Interviewer: Let's start with the surface the binder covers. The target is the bacterial nucleoid-associated protein E2O71_01140, possibly just one domain of it. What does that surface look like?

Designer: It is mostly helical. Leucines and methionines make a greasy stretch, with glutamines and a few positively charged residues around it. The binder is a small protein that lays two helices, joined by a loop, across that stretch. Every structure and every outcome we discuss is computed, and none has been measured in a laboratory.

Interviewer: Here are the two starting sequences, so readers can follow the numbering.
Target: MSRPPPDLTQMLQQAQELGGKLKRVQDELRHRTARATVGGGMVEVTVNGRMELVSVRINPQAVDPRDVEMLQDLVVAAVNQAMRRAQEMAQQAMQEAIGVPLGDVMGLLGSSG
Starting binder: MTEEERKRLEEMLKALKELKERFEDFADYYYILYKNSGNGSFRAFNKAYAKAFKKVAEVLQEMIEEVEKELEQ

The two are predicted to dock like this:
Amino acid sequence: MSRPPPDLTQMLQQAQELGGKLKRVQDELRHRTARATVGGGMVEVTVNGRMELVSVRINPQAVDPRDVEMLQDLVVAAVNQAMRRAQEMAQQAMQEAIGVPLGDVMGLLGSSG
Amino acid sequence: MTEEERKRLEEMLKALKELKERFEDFADYYYILYKNSGNGSFRAFNKAYAKAFKKVAEVLQEMIEEVEKELEQ
Repeated sequence: MSRPPPDLTQMLQQAQELGGKLKRVQDELRHRTARATVGGGMVEVTVNGRMELVSVRINPQAVDPRDVEMLQDLVVAAVNQAMRRAQEMAQQAMQEAIGVPLGDVMGLLGSSG
Repeated sequence: MTEEERKRLEEMLKALKELKERFEDFADYYYILYKNSGNGSFRAFNKAYAKAFKKVAEVLQEMIEEVEKELEQ
């Protein structure tokens, strides 16, 4: 009997390739970073592509015990901006690695010939 | 079915199950990001990827069921 099975083998190979690409992007995103500074450099925050805070750097000149609220506002602003940049970076990495529009992800598995 | 065909299907089934779990993990990751995104533009992106990867896992489940039916014969 020489009739091949349905396209299950081909679909499995395509799904394995997609899964491998996604795993590599996820591993890479843990090590890629995005940064934001606010207050003219008074606060700098670094976030990775997995949305984890990596570091916070505060210029000592931003630390005024009489105005702690200003420092808190700068930190919040820096964190929010760094997170937005990290999300953009992660989106771009996903699009580059997959190489297809989001709607076509299913086409990689269901194409027939 | 031959013994060789059975072994091939069993290996395929194992690979499908492992791959389905991987896509479920991807979907869960983006779902968590979506739930934590607030009202920003990345909320829609995270929701779309969570949905897409969940759909991939559902397709893999259908393939698993097809292979399981073959093995029952």

Interviewer: The first variant carries F42L, near the start of the binder's helix 2. What does it do?

Designer: It is predicted to be harmless, neither better nor worse, so the working design stays as it is. F42 lies against the target's R84, Q87 and E88. L42 keeps R84 and Q87 and loses E88. These neighbors are polar or charged, so a smaller greasy side chain may give up little here.

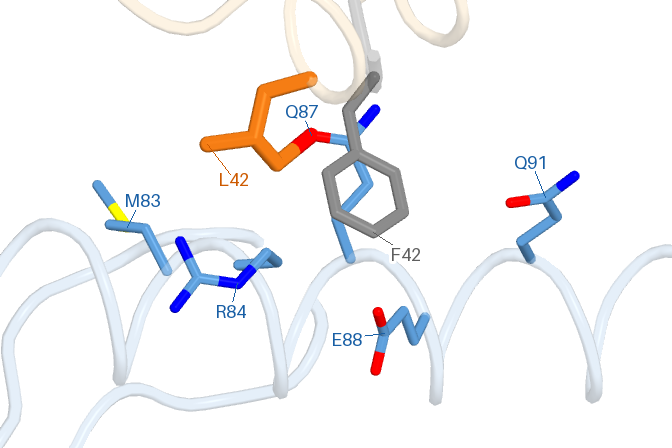
Close-up of F42L on the binder, with the old side chain gray, the new one orange, and the target's M83, R84, Q87, E88 and Q91 blue. Throughout, dashed lines are the polar contacts of just the one model drawn; the discussion ignores those that don't recur across predictions.

Interviewer: And going larger at the same place, with F42W?

Designer: This variant comes out behind in the prediction and is dropped. F42 touches R84, Q87 and E88 on the target, but W42 can't be placed with confidence, so there are no new contacts to compare. The bulk of tryptophan may be hard to fit at this spot.

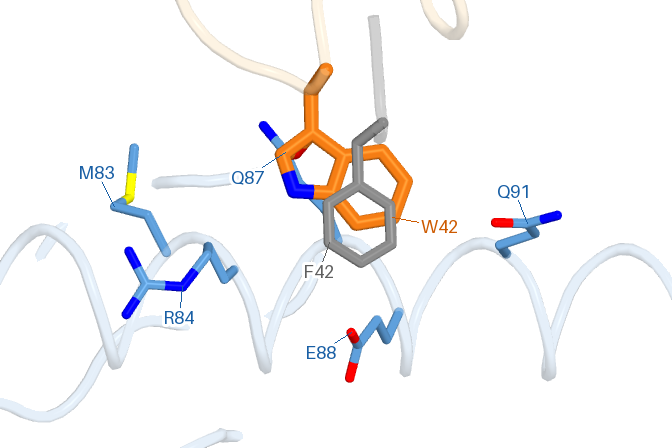
Close-up of F42W on the binder, beside the target's M83, R84, Q87, E88 and Q91.

Interviewer: Next is V56I, further along helix 2.

Designer: It comes out ahead, and I56 is carried forward. V56 touches the target's M106 and L109, while I56 keeps only L109. Elsewhere, the binder's F26 picks up the target's K23, and its M12 lets go of the target's L12. The contact list doesn't explain the gain. Isoleucine is slightly larger and greasier than valine, which may suit this greasy end of the target.

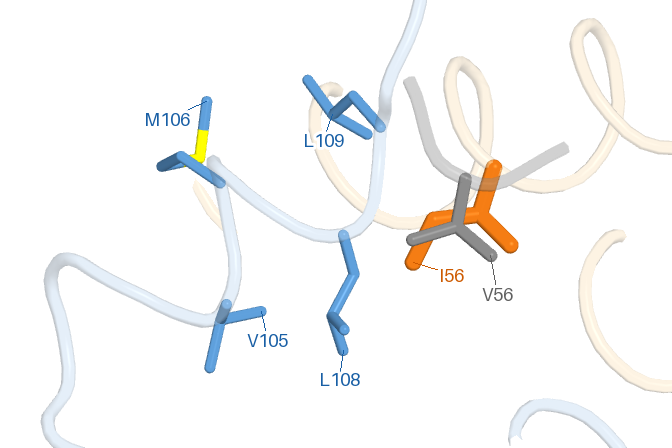
Close-up of V56I on the binder, beside the target's V105, M106, L108 and L109.

Interviewer: Then two mutations together: Y29F near the end of helix 1, and S37H in the loop.

Designer: The pair is predicted to be helpful, and both join the working design. Y29 sits against the target's Q26 and R50, and F29 keeps R50 only. S37 has no steady partner, whereas H37 reaches the target's M83. The binder's M12 also loses the target's T9. The new contact at M83 may contribute, but the two mutations arrive together, so neither can take the credit.

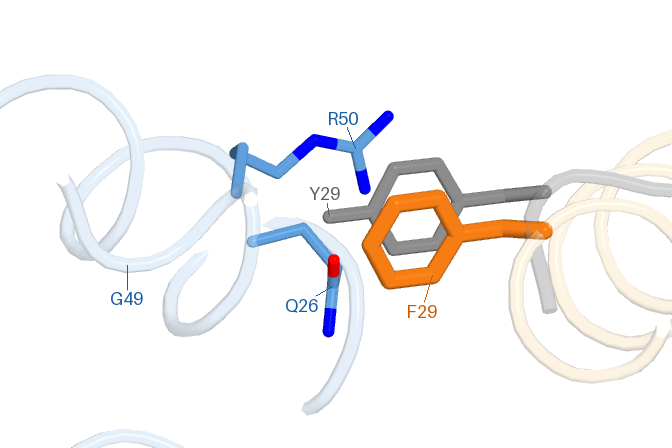
Close-up of Y29F on the binder, beside the target's Q26, G49 and R50.

Interviewer: What about E5F, near the start of helix 1, with F42Y?

Designer: That variant comes out behind, and neither mutation is kept. E5 touches nothing steadily, while F5 settles on the target's S2 and R3. Y42 trades R84 for Q91 and keeps Q87 and E88, and the binder's F29 gains Q26. So contacts are added and the prediction still worsens, which the contacts don't explain.

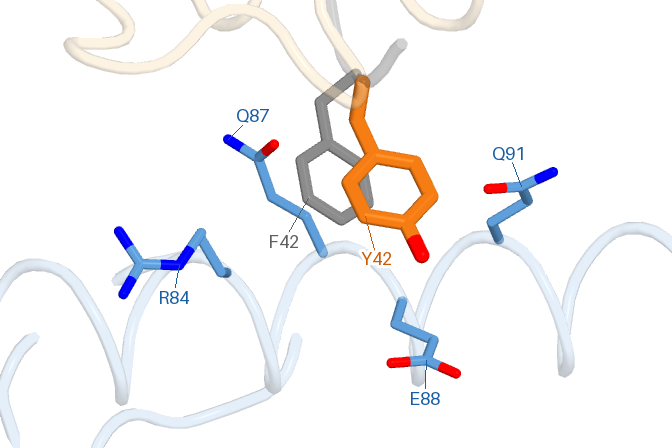
Close-up of F42Y on the binder, beside the target's R84, Q87, E88 and Q91.

Interviewer: Now F29Y, which restores the original tyrosine, together with F42K.

Designer: This is predicted to be strongly harmful, and the working design stands. F29 loses its settled place on the target's R50, F42 loses R84, Q87 and E88, and neither replacement can be placed reliably. Lysine brings a positive charge close to the target's R84, which may repel it, though the pair can't be separated.

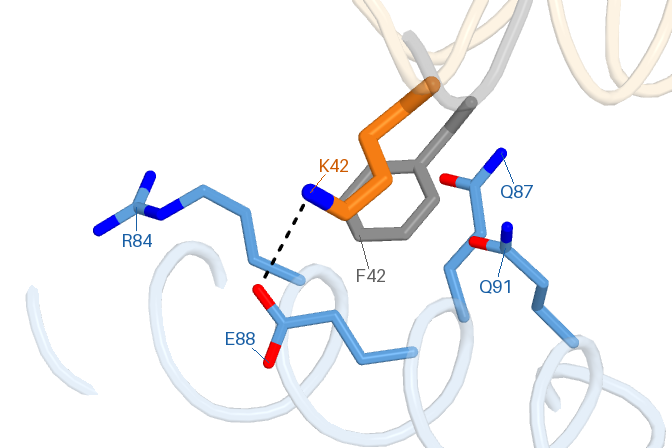
Close-up of F42K on the binder, beside the target's R84, Q87, E88 and Q91.

Interviewer: M63W, toward the far end of helix 2?

Designer: Harmless in the prediction, with no real change, so M63 stays. M63 covers the target's L8, M11 and L12, and W63 keeps the first two. The binder's A15 also loses L12, while its A52 gains L102. One large, greasy side chain replaces another, which may be why so little changes.

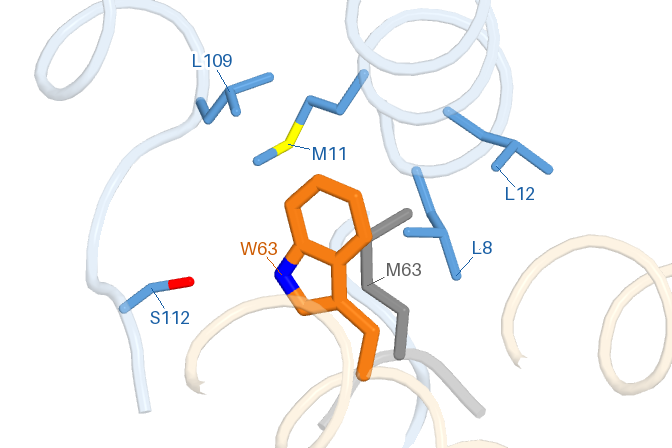
Close-up of M63W on the binder, beside the target's L8, M11, L12, L109 and S112.

Interviewer: L33E, at the end of helix 1, puts a charge where there was grease.

Designer: It falls far behind in the prediction and is rejected. L33 rests on the target's M51, while E33 only grazes M51 and R50. The binder's M12, I56 and V59 gain contacts with T9, V105 and M106, and F42 loses R84. Those gains don't make up for the change. A charged side chain is a poor match for greasy M51, and having R50 nearby doesn't appear to rescue it.

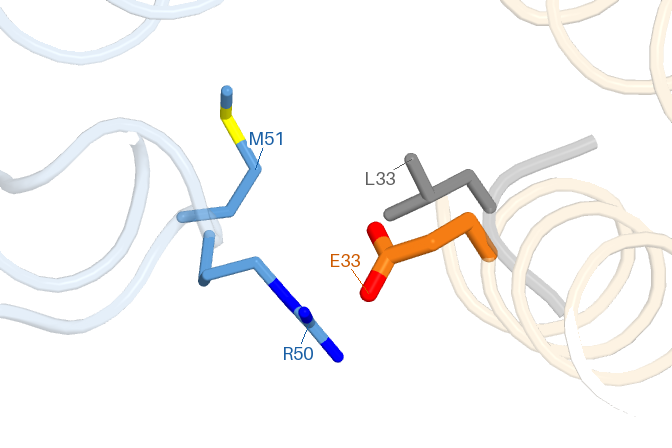
Close-up of L33E on the binder, beside the target's R50 and M51.

Interviewer: F23Y, in the middle of helix 1, adds only a hydroxyl.

Designer: Even so, it comes out behind, and F23 is kept. F23 nestles among the target's A15, L18, G19 and L22. Y23 still touches L18 and G19, and its side chain forms hydrogen bonds to the target's backbone at A15 and G19, but it loses L22. The polar hydroxyl may cost more in this greasy setting than its hydrogen bonds return.

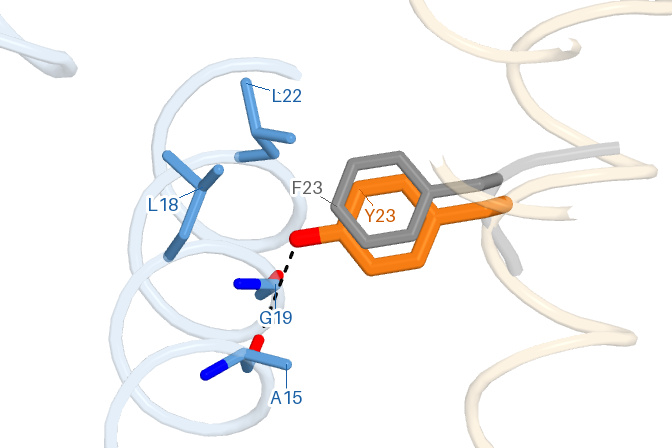
Close-up of F23Y on the binder, beside the target's A15, L18, G19 and L22.

Interviewer: Three at once: F29N in helix 1, with Y49K and M63E in helix 2.

Designer: The trio comes out behind, and none is carried forward. N29 loses R50, and E63 loses L8, M11 and L12. Y49 sits on the target's M94 and L102, whereas K49 packs against M83 and hydrogen-bonds to N80. The whole binder also sits differently on the target, so side-by-side comparison is loose. Replacing three large side chains with polar ones probably weakens the greasy contact, but the blame can't be divided.

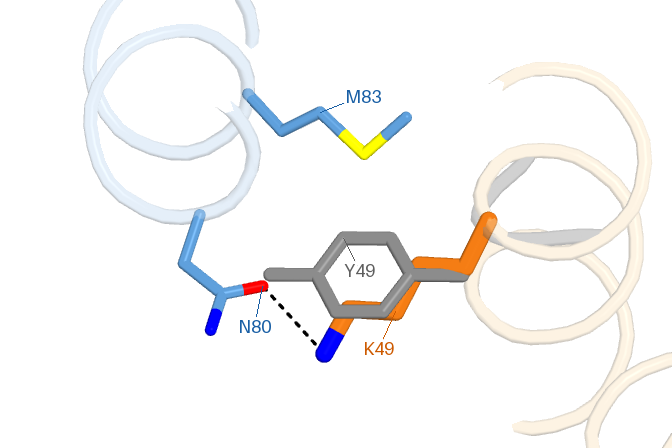
Close-up of Y49K, with the old binder laid onto the new pose, beside the target's N80 and M83.

Interviewer: Another trio: M12N in helix 1, F29Y, and H37S in the loop.

Designer: Behind again, so the working design is unchanged. M12 makes only light contact with the target's T9 and L12, and N12 settles on L12. Y29 holds R50 just as F29 does. S37 gives up H37's contact with M83. Polar asparagine is a weaker match for L12 than methionine, which may matter, but the three can't be told apart.

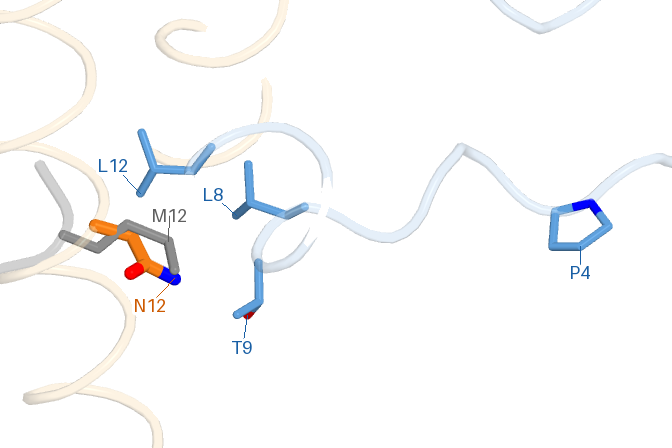
Close-up of M12N on the binder, beside the target's P4, L8, T9 and L12.

Interviewer: R8S, early in helix 1, with F29I?

Designer: Predicted to be strongly harmful, and neither is kept. Position 8 has no steady contact before or after. F29 sits firmly on the target's R50, while I29 only brushes R50 and Q26. The binder's Y30 also loses its hydrogen bond to Q26, and R22 gains K23. Isoleucine has no aromatic ring to offer R50, which may be part of the trouble.

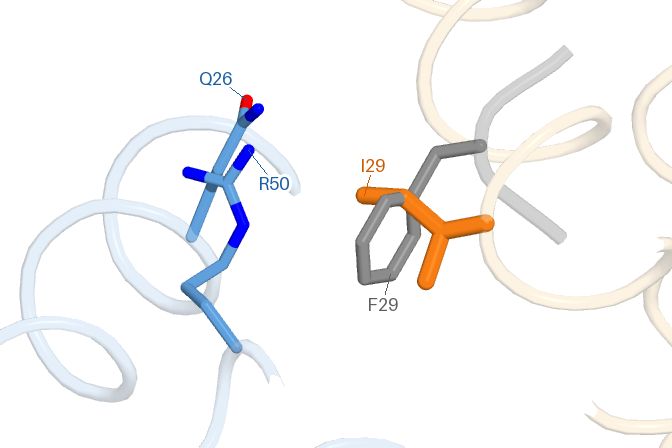
Close-up of F29I on the binder, beside the target's Q26 and R50.

Interviewer: E5K and M12L in helix 1, with A48M in helix 2?

Designer: This variant lands far behind, and all three are dropped. Position 5 stays out of contact. L12 actually gains a firmer hold, on the target's L8 and L12. A48 packs against L102, but M48 only skims it, while the binder's A52 picks L102 up. Methionine is much larger than alanine and may crowd a tight spot, though no single mutation is isolated.

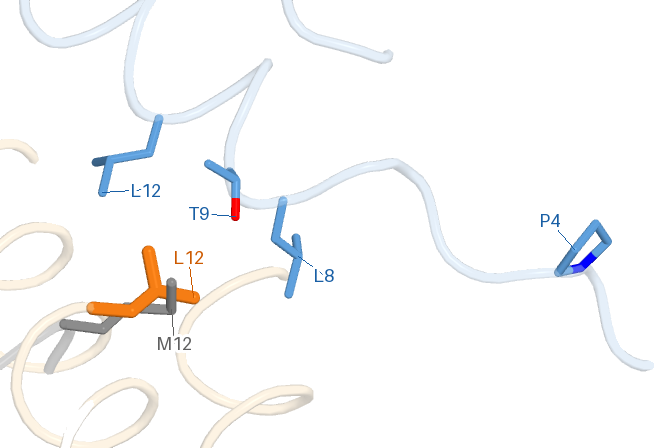
Close-up of M12L on the binder, beside the target's P4, L8, T9 and L12.

Interviewer: F23Y returns, now with L19V one turn earlier on helix 1.

Designer: Together they are predicted to be harmless, with no clear difference, so the working design keeps L19 and F23. L19 touches the target's A15 and Q16, and V19 adds L12. Y23 again hydrogen-bonds through its side chain to the backbone of A15 and G19. It also packs on A15, L18 and G19, but not L22. The binder's F42 loses R84. The added contacts at L12 and A15 may offset the cost seen with F23Y alone, but that is a tentative reading.

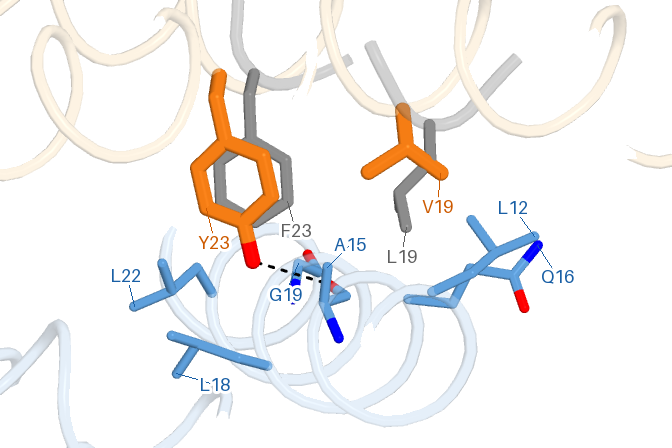
Close-up of F23Y and L19V on the binder, beside the target's L12, A15, Q16, L18, G19 and L22.

Interviewer: Now L19E and R22S in helix 1, plus F42G in helix 2.

Designer: The trio comes out ahead, and all three are carried forward. L19 rests on the target's A15 and Q16, and E19 keeps Q16. R22 packs on G19, while S22 just touches K23. F42 covers R84, Q87 and E88, and G42 has only faint contact with Q87 and Q91. So contact is lost overall while the prediction improves. Adding a negative charge and removing a positive one may suit the neighborhood of the target's K23, but the three shares are unknown.

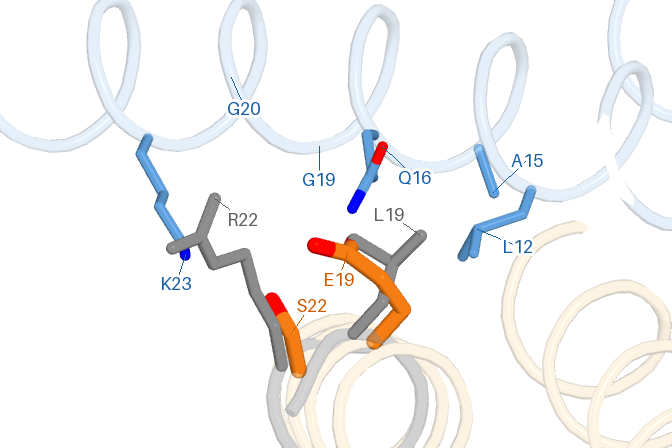
Close-up of L19E and R22S on the binder, beside the target's L12, A15, Q16, G19, G20 and K23.

Interviewer: With that as the working design, what do E19V in helix 1 and F45Y in helix 2 do?

Designer: They come out behind, so E19 and F45 remain. V19 touches the target's A15 as well as Q16, Y45 stays on Q91 just as F45 does, and the binder's F53 gains V105. Nothing in the contacts accounts for the setback. Losing E19's negative charge is one possible cause.

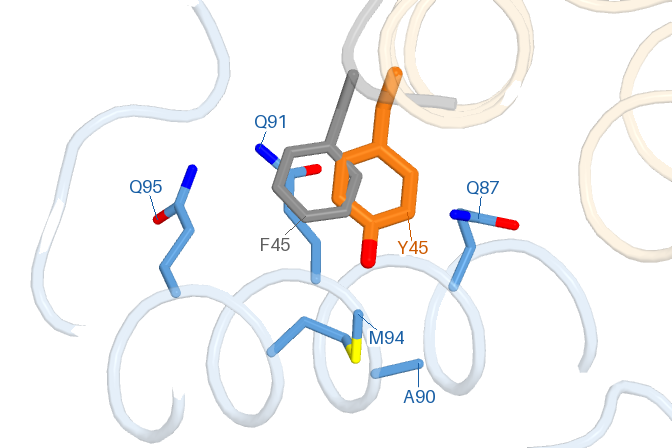
Close-up of F45Y on the binder, beside the target's Q87, A90, Q91, M94 and Q95.

Interviewer: F29R and Y30H, neighbors on helix 1?

Designer: Strongly harmful in the prediction, and both are rejected. F29 sits on the target's R50, while Y30 packs on M94 and hydrogen-bonds to Q26. Neither R29 nor H30 can be placed with confidence. An arginine facing R50 sets like charge against like, which may contribute.

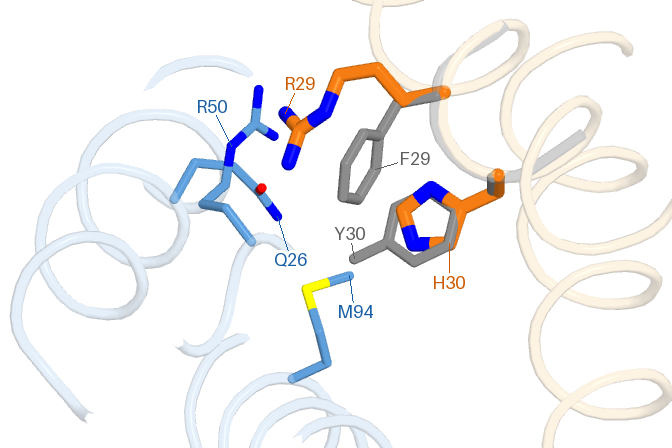
Close-up of Y30H and F29R, with the variant laid onto the earlier design's pose, beside the target's Q26, R50 and M94.

Interviewer: F26M, also in helix 1, swaps one greasy side chain for another.

Designer: Yet it falls far behind, and F26 stays. F26 covers the target's L22 and K23. M26 keeps L22 but loses K23, and the binder's F23 lets go of L22 too. Methionine is greasy but has no aromatic ring, and that ring may be what this spot rewards.

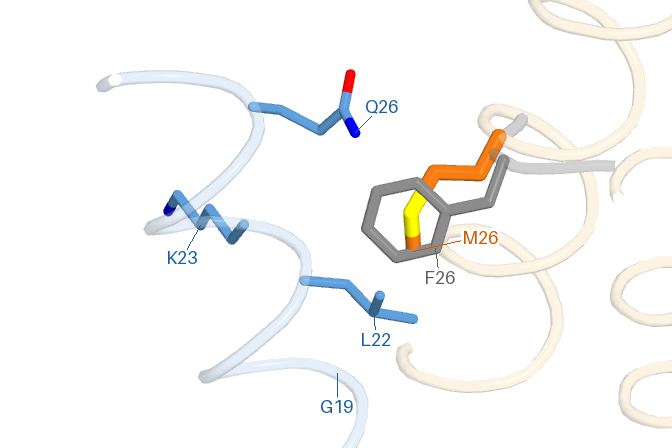
Close-up of F26M on the binder, beside the target's G19, L22, K23 and Q26.

Interviewer: And A15L and E19Y in helix 1, with K55P in helix 2?

Designer: Far behind, and none is kept. A15 packs on the target's L12 and E19 on its Q16, while K55 has no steady partner. None of the three replacements can be placed reliably. Proline tends to disrupt a helix, so K55P is a plausible culprit, but the larger side chains at 15 and 19 can't be cleared.

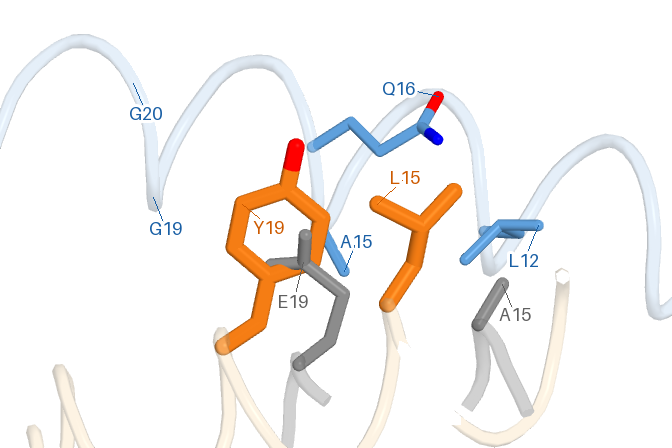
Close-up of E19Y and A15L on the binder, beside the target's L12, A15, Q16, G19 and G20.

Interviewer: So which design stands at the end?

Designer: The one carrying V56I, Y29F, S37H, L19E, R22S and F42G. It is predicted to be far better than the starting design, though whether it truly binds is unknown.
Final binder: MTEEERKRLEEMLKALKEEKESFEDFADFYYILYKNHGNGSGRAFNKAYAKAFKKIAEVLQEMIEEVEKELEQ

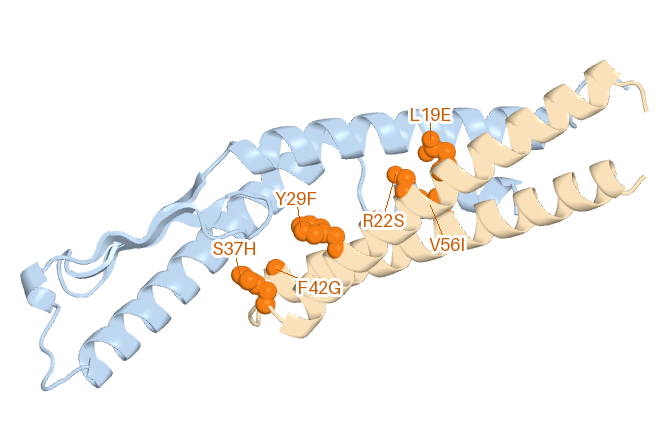
The whole final complex, with the target pale blue, the binder pale orange, and the side chains that differ from the start shown as orange spheres.

Interviewer: What does this target want from a binder?

Designer: The predictions favor a greasy core with aromatic rings at key points. On helix 1, F23 and F26 cover the target's L18, L22 and K23. F26M, tested alone, is strongly harmful, and F23Y alone is harmful, though it looks harmless beside L19V. L33 should stay greasy against M51, since a charge there does great damage.

Position 29 favors phenylalanine against R50. Asparagine, isoleucine and arginine all appear in losing variants, as does a return to tyrosine, but always with other mutations. Y30, which reaches Q26 and M94, also looks worth keeping, with the same caution.

On helix 2, I56 is favored at L109. Position 63 accepts methionine or tryptophan over L8 and M11, while glutamate appears only in a losing trio. Y49 and F53 add greasy contact around M94, but F53 is never varied.

The edges differ. Position 42 doesn't need a large side chain: leucine is harmless, tryptophan harmful, and glycine belongs to a winning trio. E19 and S22 come from that same trio, so a negative charge near Q16 and K23 is a reasonable but unproven preference.

What to avoid is a charge against M51, extra positive charge near R50 or R84, and, more tentatively, proline within a helix or bulk at A15 and A48. Counting contacts isn't enough either, because some variants gain them and still come out behind.